# Fitting a helical minibinder to a VOC domain protein

The target was a VOC domain-containing protein, a member of the vicinal oxygen chelate superfamily. Its binding site spanned several β-strands, the loops around them and a short helix near the C-terminus.

The target sequence, which may be one domain of the full protein: MEKLPMFQNLHHICIVVRDIEKAVDYYESIGVGPWTDFPPMEAYELDGYDRPAFLKMRYKFANIDNAQLQLCQPGDGDTPQRRFLETRGEGVFHLGFAVESCDKAEEQAASAGLDVLARGRLDDRSGFTYFKTVNEGAGVTLEVRAPSTKAAQGIKS

The starting minibinder, 66 residues long: SEIERTVQEMYDQYIETANDLYADYGFTEEDLENPALRNPAGEFIQLLFDAKFLFRVEVRDFLRSQ

Predicted starting complex, target first:
């Protein structure tokens, strides 16, 4: 079995919750914050999602020095996040790892037999890919995330 | 030293990226200290974090290769 290279640069941890305002209030009370609303998600081209269900999810993030915490409150409809909430309760849903290209990471994962659960892409091909790691990974979904080219060094060249 | 120079160049490149983001979005560093501005600026705050994250990874990888 070939070892995959993309799970090295831990970028964020996403916690699925039933009540995002309650979760924010708690975390702020113990010094975790401040929390910021995610940018609009309407620009994503999706695979593995029902688009109305994807757009109903509410996200906030808090930047912790070297990493980001995310809170997600899924709405109605079928999403991996809703399925997690219904089968496992509130908790850490995914770990996100920074990569240069989600498309290349998917090609590498396919060569090793690791299947895609869902993906989202912006016009510059930045975005995210979830892999099917839940059954063998103790309930945790692994994600790769490619930041927008606006954040990457060398964008101006 | 040459190592210090190389890390400085990486830092300078990161600062240039950050300055371009500030100019493009029209925020200042002082604006980020205001909680009322954080929520309307989610895309900008995410881009700044990502730029800083990428810089840290680049420096770490360079230092490990020495």
């Amino acid at each position: 079995m070939e070892k995959l290279p993309m799970f090295q640069n831990l970028h964020h941890i996403c916690i699925v919750v039933r009540d995002i305002e309650k979760a924010v209030d708690y975390y702020e009370s113990i010094g975790v914050g401040p929390w910021t609303d995610f940018p609009p998600m309407e620009a994503y081209e999706l695979d593995g999602y029902d688009r109305p269900a994807f757009l109903k999810m509410r996200y906030k993030f808090a930047n912790i020095d070297n990493a980001q915490l995310q809170l997600c409150q899924p709405g109605d409809g079928d999403t991996p996040q809703r399925r997690f909430l219904e089968t496992r309760g509130e908790g850490v849903f995914h770990l996100g790892f920074a990569v240069e290209s989600c498309d290349k990471a998917e090609e590498q994962a396919a060569s090793a037999g690791l299947d895609v659960l869902a993906r989202g892409r912006l016009d510059d091909r930045s975005g995210f890919t979830y892999f099917k790691t839940v059954n063998e990974g103790a309930g945790v979904t692994l994600e790769v995330r490619a930041p927008s080219t606006k954040a990457a060094q060398g964008i101006k060249s | 030293s040459e190592i210090e120079r190389t890390v400085q160049e990486m830092y300078d490149q990161y600062i240039e990226t950050a300055n371009d983001l500030y100019a493009d979005y029209g925020f200042t560093e002082e604006d980020l200290e205001n909680p009322a501005l954080r929520n309307p600026a989610g895309e900008f705050i995410q881009l700044l974090f990502d730029a800083k994250f990428l810089f840290r990874v680049e420096v770490r990888d360079f230092l490990r290769s020495q």

All structures and binding outcomes here are predictions, with no experimental measurements behind them.

The binder's helix 4 lay across the strands and supplied most of the interface, while helix 3 met a target loop and helix 1 met the target's short helix. Each mutant was built on the best design so far, called the parent, and compared with it.

## The proline loop and the strands

Adding G42→S to the binder was predicted to make binding tighter. On helix 4, glycine had only grazed target T36, D37, P39 and F61, whereas serine settled against P39. Nearby, binder R38 gained contact with target T36, and binder N39 hydrogen-bonded to target D37. Replacing flexible glycine may have steadied this stretch against the loop. This mutant became the parent.

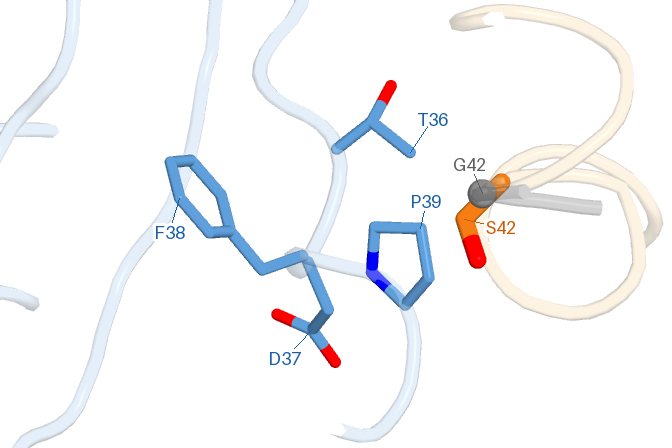
G42→S beside target T36, D37, F38 and P39, with the old side chain in gray, the new one in orange and target residues in blue. Only one of the repeated predictions is pictured each time, with dashes for its possible hydrogen bonds; the description keeps to bonds found in a majority of the models.

The modelled grip of the F53→M mutant loosened. The phenylalanine ring on helix 4 had rested against target N9, L10, H11 and A98, but methionine kept only H11. Binder F49 and R56 also lost interactions with target N66. A thin, flexible chain apparently could not cover this patch as a broad ring did, and F53 stayed.

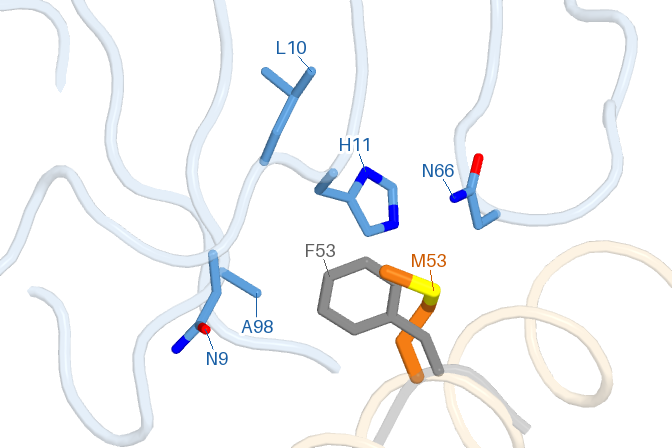
F53→M with target N9, L10, H11, N66 and A98.

Together, S42→T and K52→L made the binder bind far worse in the prediction. In the parent, S42 met target P39, and K52, also on helix 4, brushed target D65. The mutant could not be placed reliably, so it had no contacts to compare. Branched threonine might have crowded the loop, or losing a positive charge near D65 might have mattered. Neither substitution was tested alone, and neither was kept.

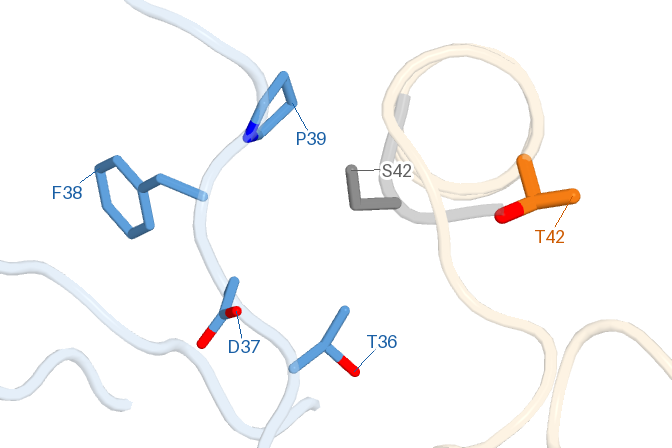
S42→T, with the mutant laid onto the parent's pose, near target T36, D37, F38 and P39.

## Along the target's short helix

Introducing L47→D was expected to tighten binding. Leucine on helix 4 had leaned on target K150; aspartate instead hydrogen-bonded to target S148 and sat against A151. Binder L21 and Y25, on helix 1, took up the packing against K150. With a serine hydroxyl and a lysine nearby, this spot probably suited a short, acidic side chain better than a greasy one. D47 was carried forward.

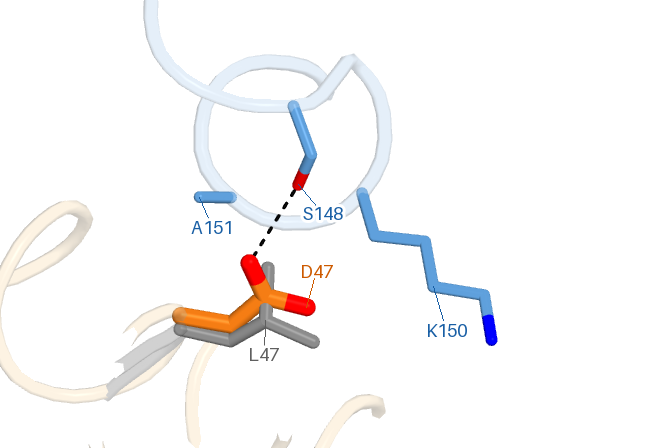
L47→D with target S148, K150 and A151.

The computed grip tightened with Q13→R and F44→L together. On helix 1, glutamine had simply touched target G154, while arginine also hydrogen-bonded to its backbone and reached target K156. Binder T17 and D20 engaged target Q153, and binder E43 reached target P40, although binder Y25 left K150. Position 44 on helix 4 made no lasting target contact with either side chain. Arginine's reach offers the more visible explanation, but an indirect effect of leucine cannot be excluded. Both entered the parent.

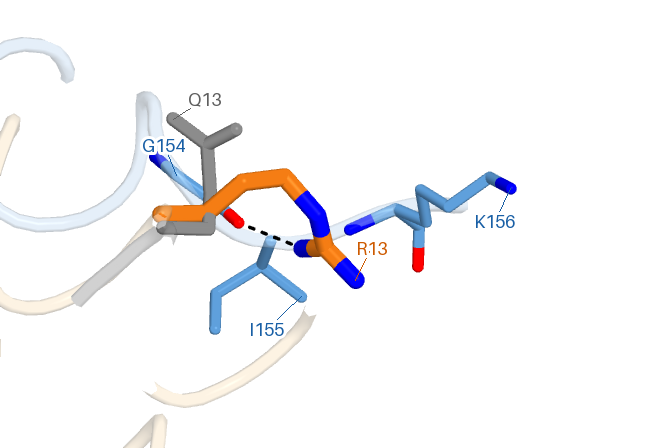
Q13→R with target G154, I155 and K156.

## From the proline loop across the strand face

E43→M left predicted binding about the same. Glutamate and methionine, on helix 4, both lay against target P39 and P40. The proline rings seemed to need only a side chain to rest on, whether charged or not. The parent kept E43.

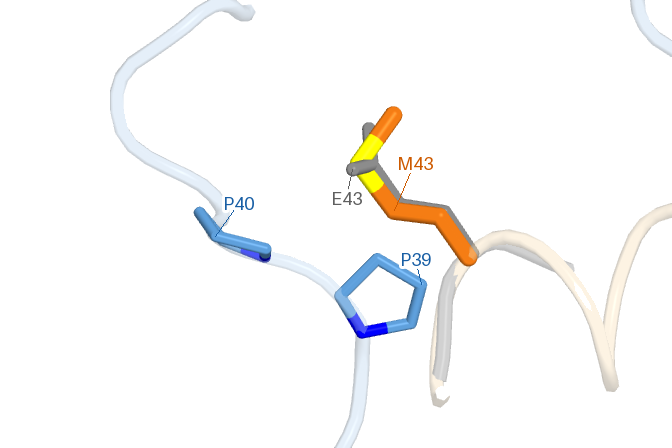
E43→M with target P39 and P40.

Putting R38→G into the binder was predicted to weaken binding. Arginine on helix 3 had stretched along target P34 and T36, and glycine held no consistent contact. Binder N39 picked up T36, evidently without making up the difference. Lost packing and a floppier helix could both have contributed, and R38 remained.

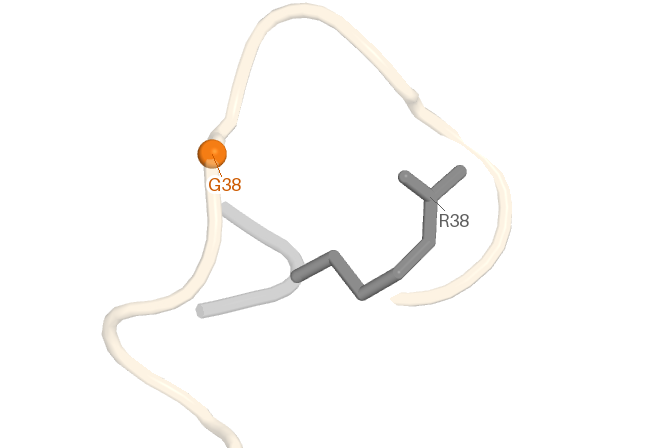
R38→G, with the parent laid onto the mutant's pose and no target residue near enough to draw.

The F49→I mutant's hold on the target slackened in the model. From the middle of helix 4, phenylalanine had spread over target H11, N63, N66, A67 and Q68. Isoleucine reached only F61 and N63. Binder Q46 gained target F61, while binder E43 lost target P40. As at position 53, hydrophobicity alone seemed a poor replacement for a flat ring, so F49 was retained.

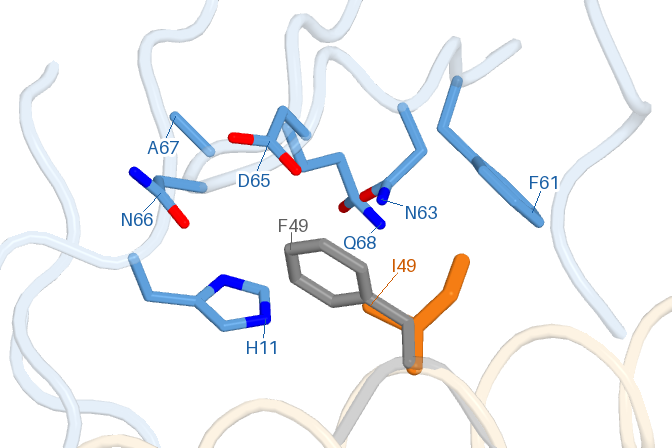
F49→I with target H11, F61, N63, D65, N66, A67 and Q68.

F55→Y made no appreciable difference to computed binding. Either ring on helix 4 only skimmed target I155, and the added hydroxyl found no partner on the target. The parent was unchanged.

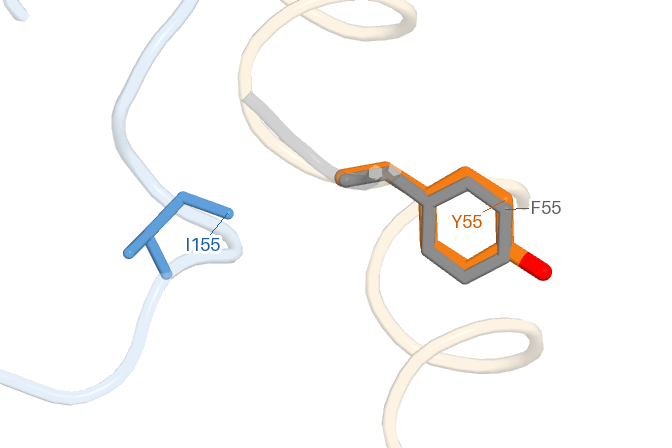
F55→Y beside target I155.

Adding Q46→M and E58→Q, both on helix 4, was expected to leave binding much as it was. Position 46 exchanged a hydrogen bond to target Q68 for packing against F38, P39, F61 and Q68, plausibly an even trade. Position 58 stayed against target I155, and binder R13 lost touch with target K156. Neither substitution was adopted.

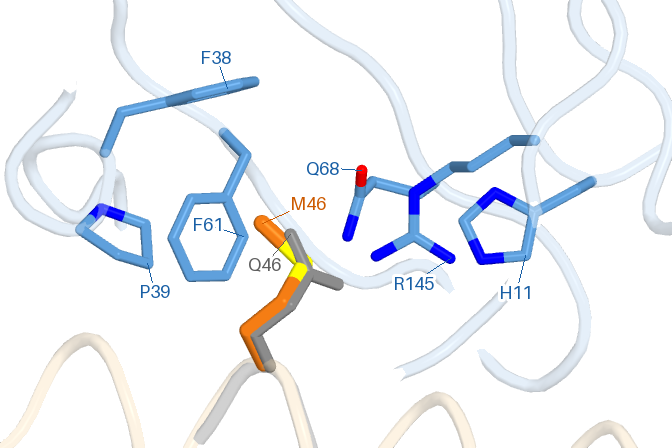
Q46→M with target H11, F38, P39, F61, Q68 and R145.

## Aspartates in the target's loops

The predicted grip of the N39→D mutant neither tightened nor loosened. Asparagine on helix 3 had hydrogen-bonded to both the backbone and side chain of target D37. Aspartate kept the backbone bond and the packing, but lost the side-chain bond and brought like charges together. That this cost so little suggests the retained contacts mattered more. N39 stayed.

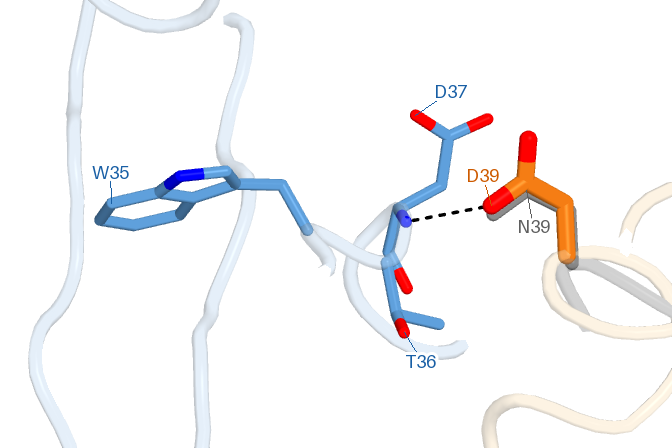
N39→D with target W35, T36 and D37.

The pair R56→T and E58→W made modelled binding far worse. Arginine on helix 4 had formed a salt bridge with target D65 and hydrogen bonds to the D65 backbone and N66. Threonine scarcely reached N66, and tryptophan only grazed target I155, where glutamate had packed. The binder shifted: its Q46 gained target F61, but its R13 and T17 lost packing against target G154, K156 and Q153. The damage could not be assigned to either substitution alone, and both were dropped.

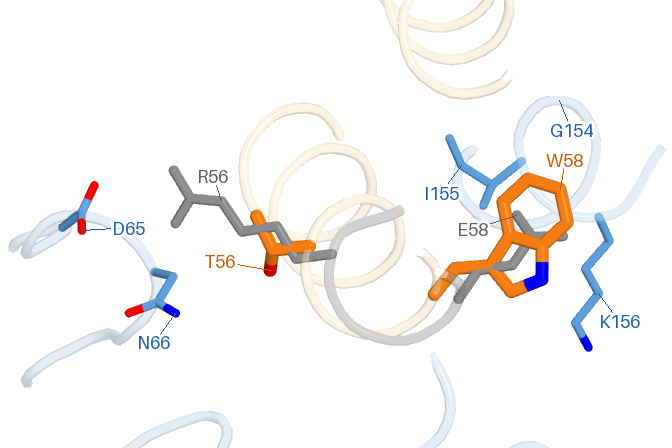
R56→T and E58→W with target D65, N66, G154, I155 and K156.

Introducing R56→V alone was predicted to leave binding about the same. Valine gave up arginine's salt bridge and hydrogen bonds and simply rested on target N66, which binder F53 now touched too. The salt bridge therefore looked dispensable. That casts some suspicion on tryptophan in the previous pair, although threonine need not behave like valine. The parent kept R56.

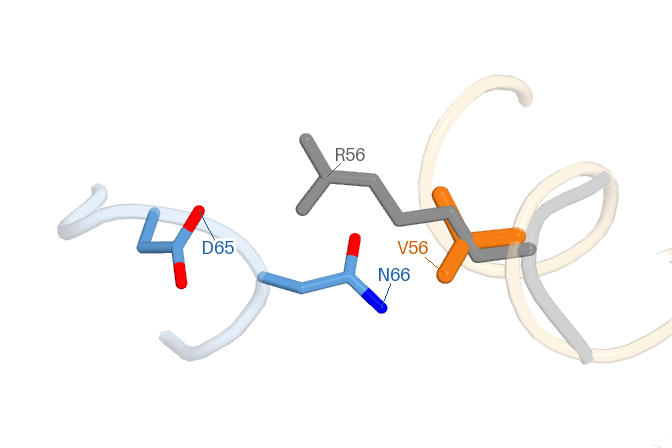
R56→V with target D65 and N66.

The R56→H mutant's computed grip also held level. Histidine hydrogen-bonded to target N66 and lay against it, but lost arginine's links to D65. Arginine, valine and histidine all engaged N66, which may have been enough here. Histidine was not carried forward.

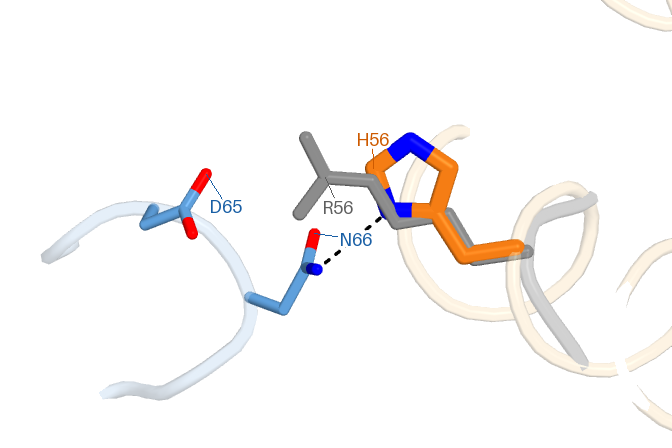
R56→H with target D65 and N66.

## The center of the site and its flanks

Q46→Y made the binder bind no differently in the prediction. Tyrosine gave up the hydrogen bond to target Q68, formed one to target R145 and nestled against F38, P39 and F61. Meanwhile, binder S42 lost its contact with P39. There was room for a ring, but gains and losses seemed to cancel, and Q46 remained.

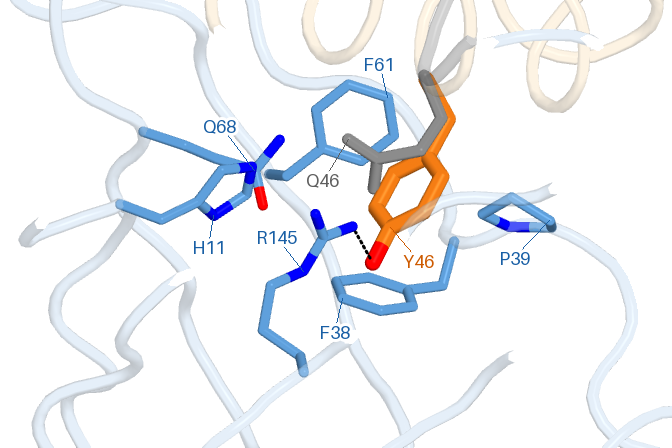
Q46→Y with target H11, F38, P39, F61, Q68 and R145.

Adding R38→Y and F53→N was expected to make binding far weaker. No trustworthy bound arrangement emerged, whereas the parent had R38 on target P34 and T36, and F53 on target N9, L10, H11 and A98. Small, polar asparagine was probably a poor stand-in for the ring, but both positions had already proved sensitive, so either substitution could have contributed. The parent stood.

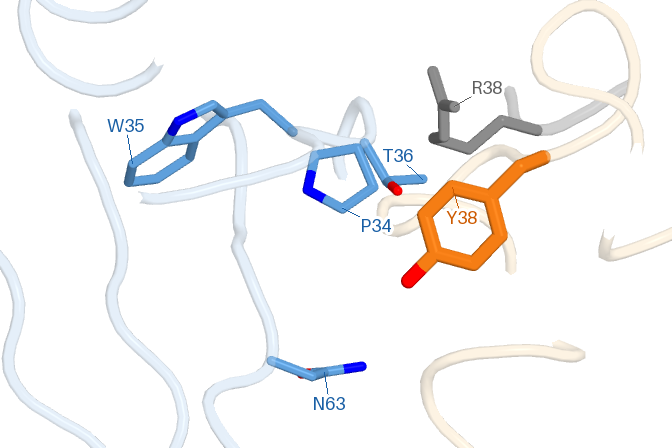
R38→Y, with the mutant laid onto the parent's pose, near target P34, W35, T36 and N63.

## The target's C-terminal tail

With E58→Q alone, the modelled grip was essentially unchanged. Glutamine lay against target I155 as glutamate had, consistent with a contact that did not depend on charge. Binder R13 again lost target K156 at no evident cost. E58 was retained.

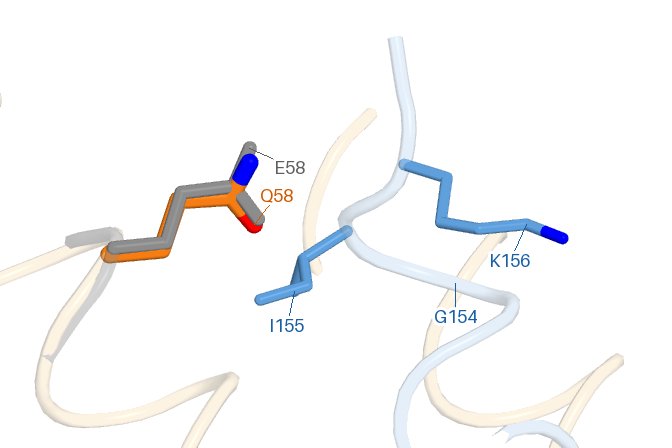
E58→Q with target G154, I155 and K156.

A51→Y made predicted binding worse. Alanine on helix 4 had made only glancing contact with target A151. Tyrosine reached target I155, but binder R13 lost its hydrogen bond to the G154 backbone and its packing against G154 and K156. The bulky ring may have nudged the target's tail away from helix 1, and it was not kept.

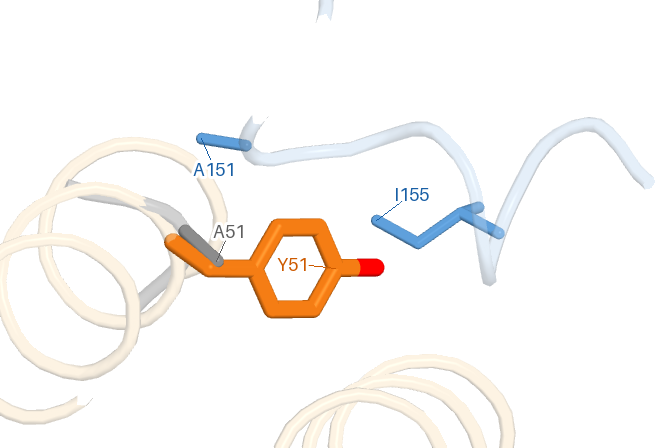
A51→Y with target A151 and I155.

## The interface as a whole

The best design in the series carried G42→S, L47→D, Q13→R and F44→L. It was predicted to bind far better than the start, with a confidently modelled interface.

Its sequence: SEIERTVQEMYDRYIETANDLYADYGFTEEDLENPALRNPASELIQDLFDAKFLFRVEVRDFLRSQ

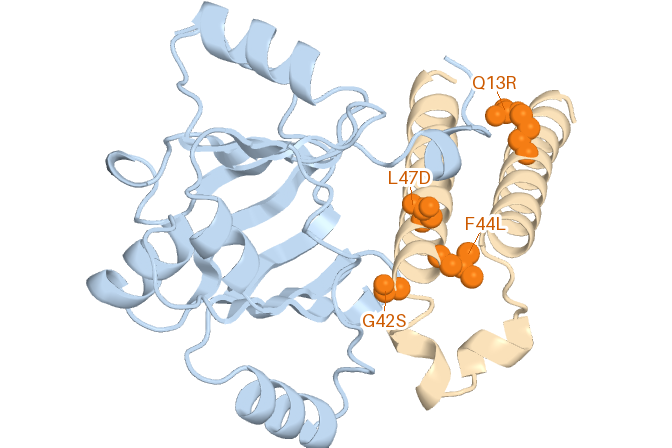
The whole complex, with the target in pale blue, the binder in pale orange and the side chains that differ from the start as orange spheres.

The predictions favor a binder with aromatic rings at positions 49 and 53, covering the strands and loops around target H11. Beside them, binder D50 hydrogen-bonded to H11 and formed a salt bridge with target R145, although it was never varied.

Along the proline loop, they favor serine over glycine at binder position 42 and a long side chain, arginine, at 38. Toward the target's short helix and tail, they favor aspartate at 47, a small residue at 51, and arginine at 13 together with leucine at 44. Binder positions 39, 43, 46, 55, 56 and 58 each tolerated at least one alternative without a predicted gain.

The predictions argue against replacing either central ring with a non-aromatic chain, cutting position 38 back to glycine, or putting bulk at 51. They most strongly disfavor the pairs S42→T with K52→L, R56→T with E58→W, and R38→Y with F53→N.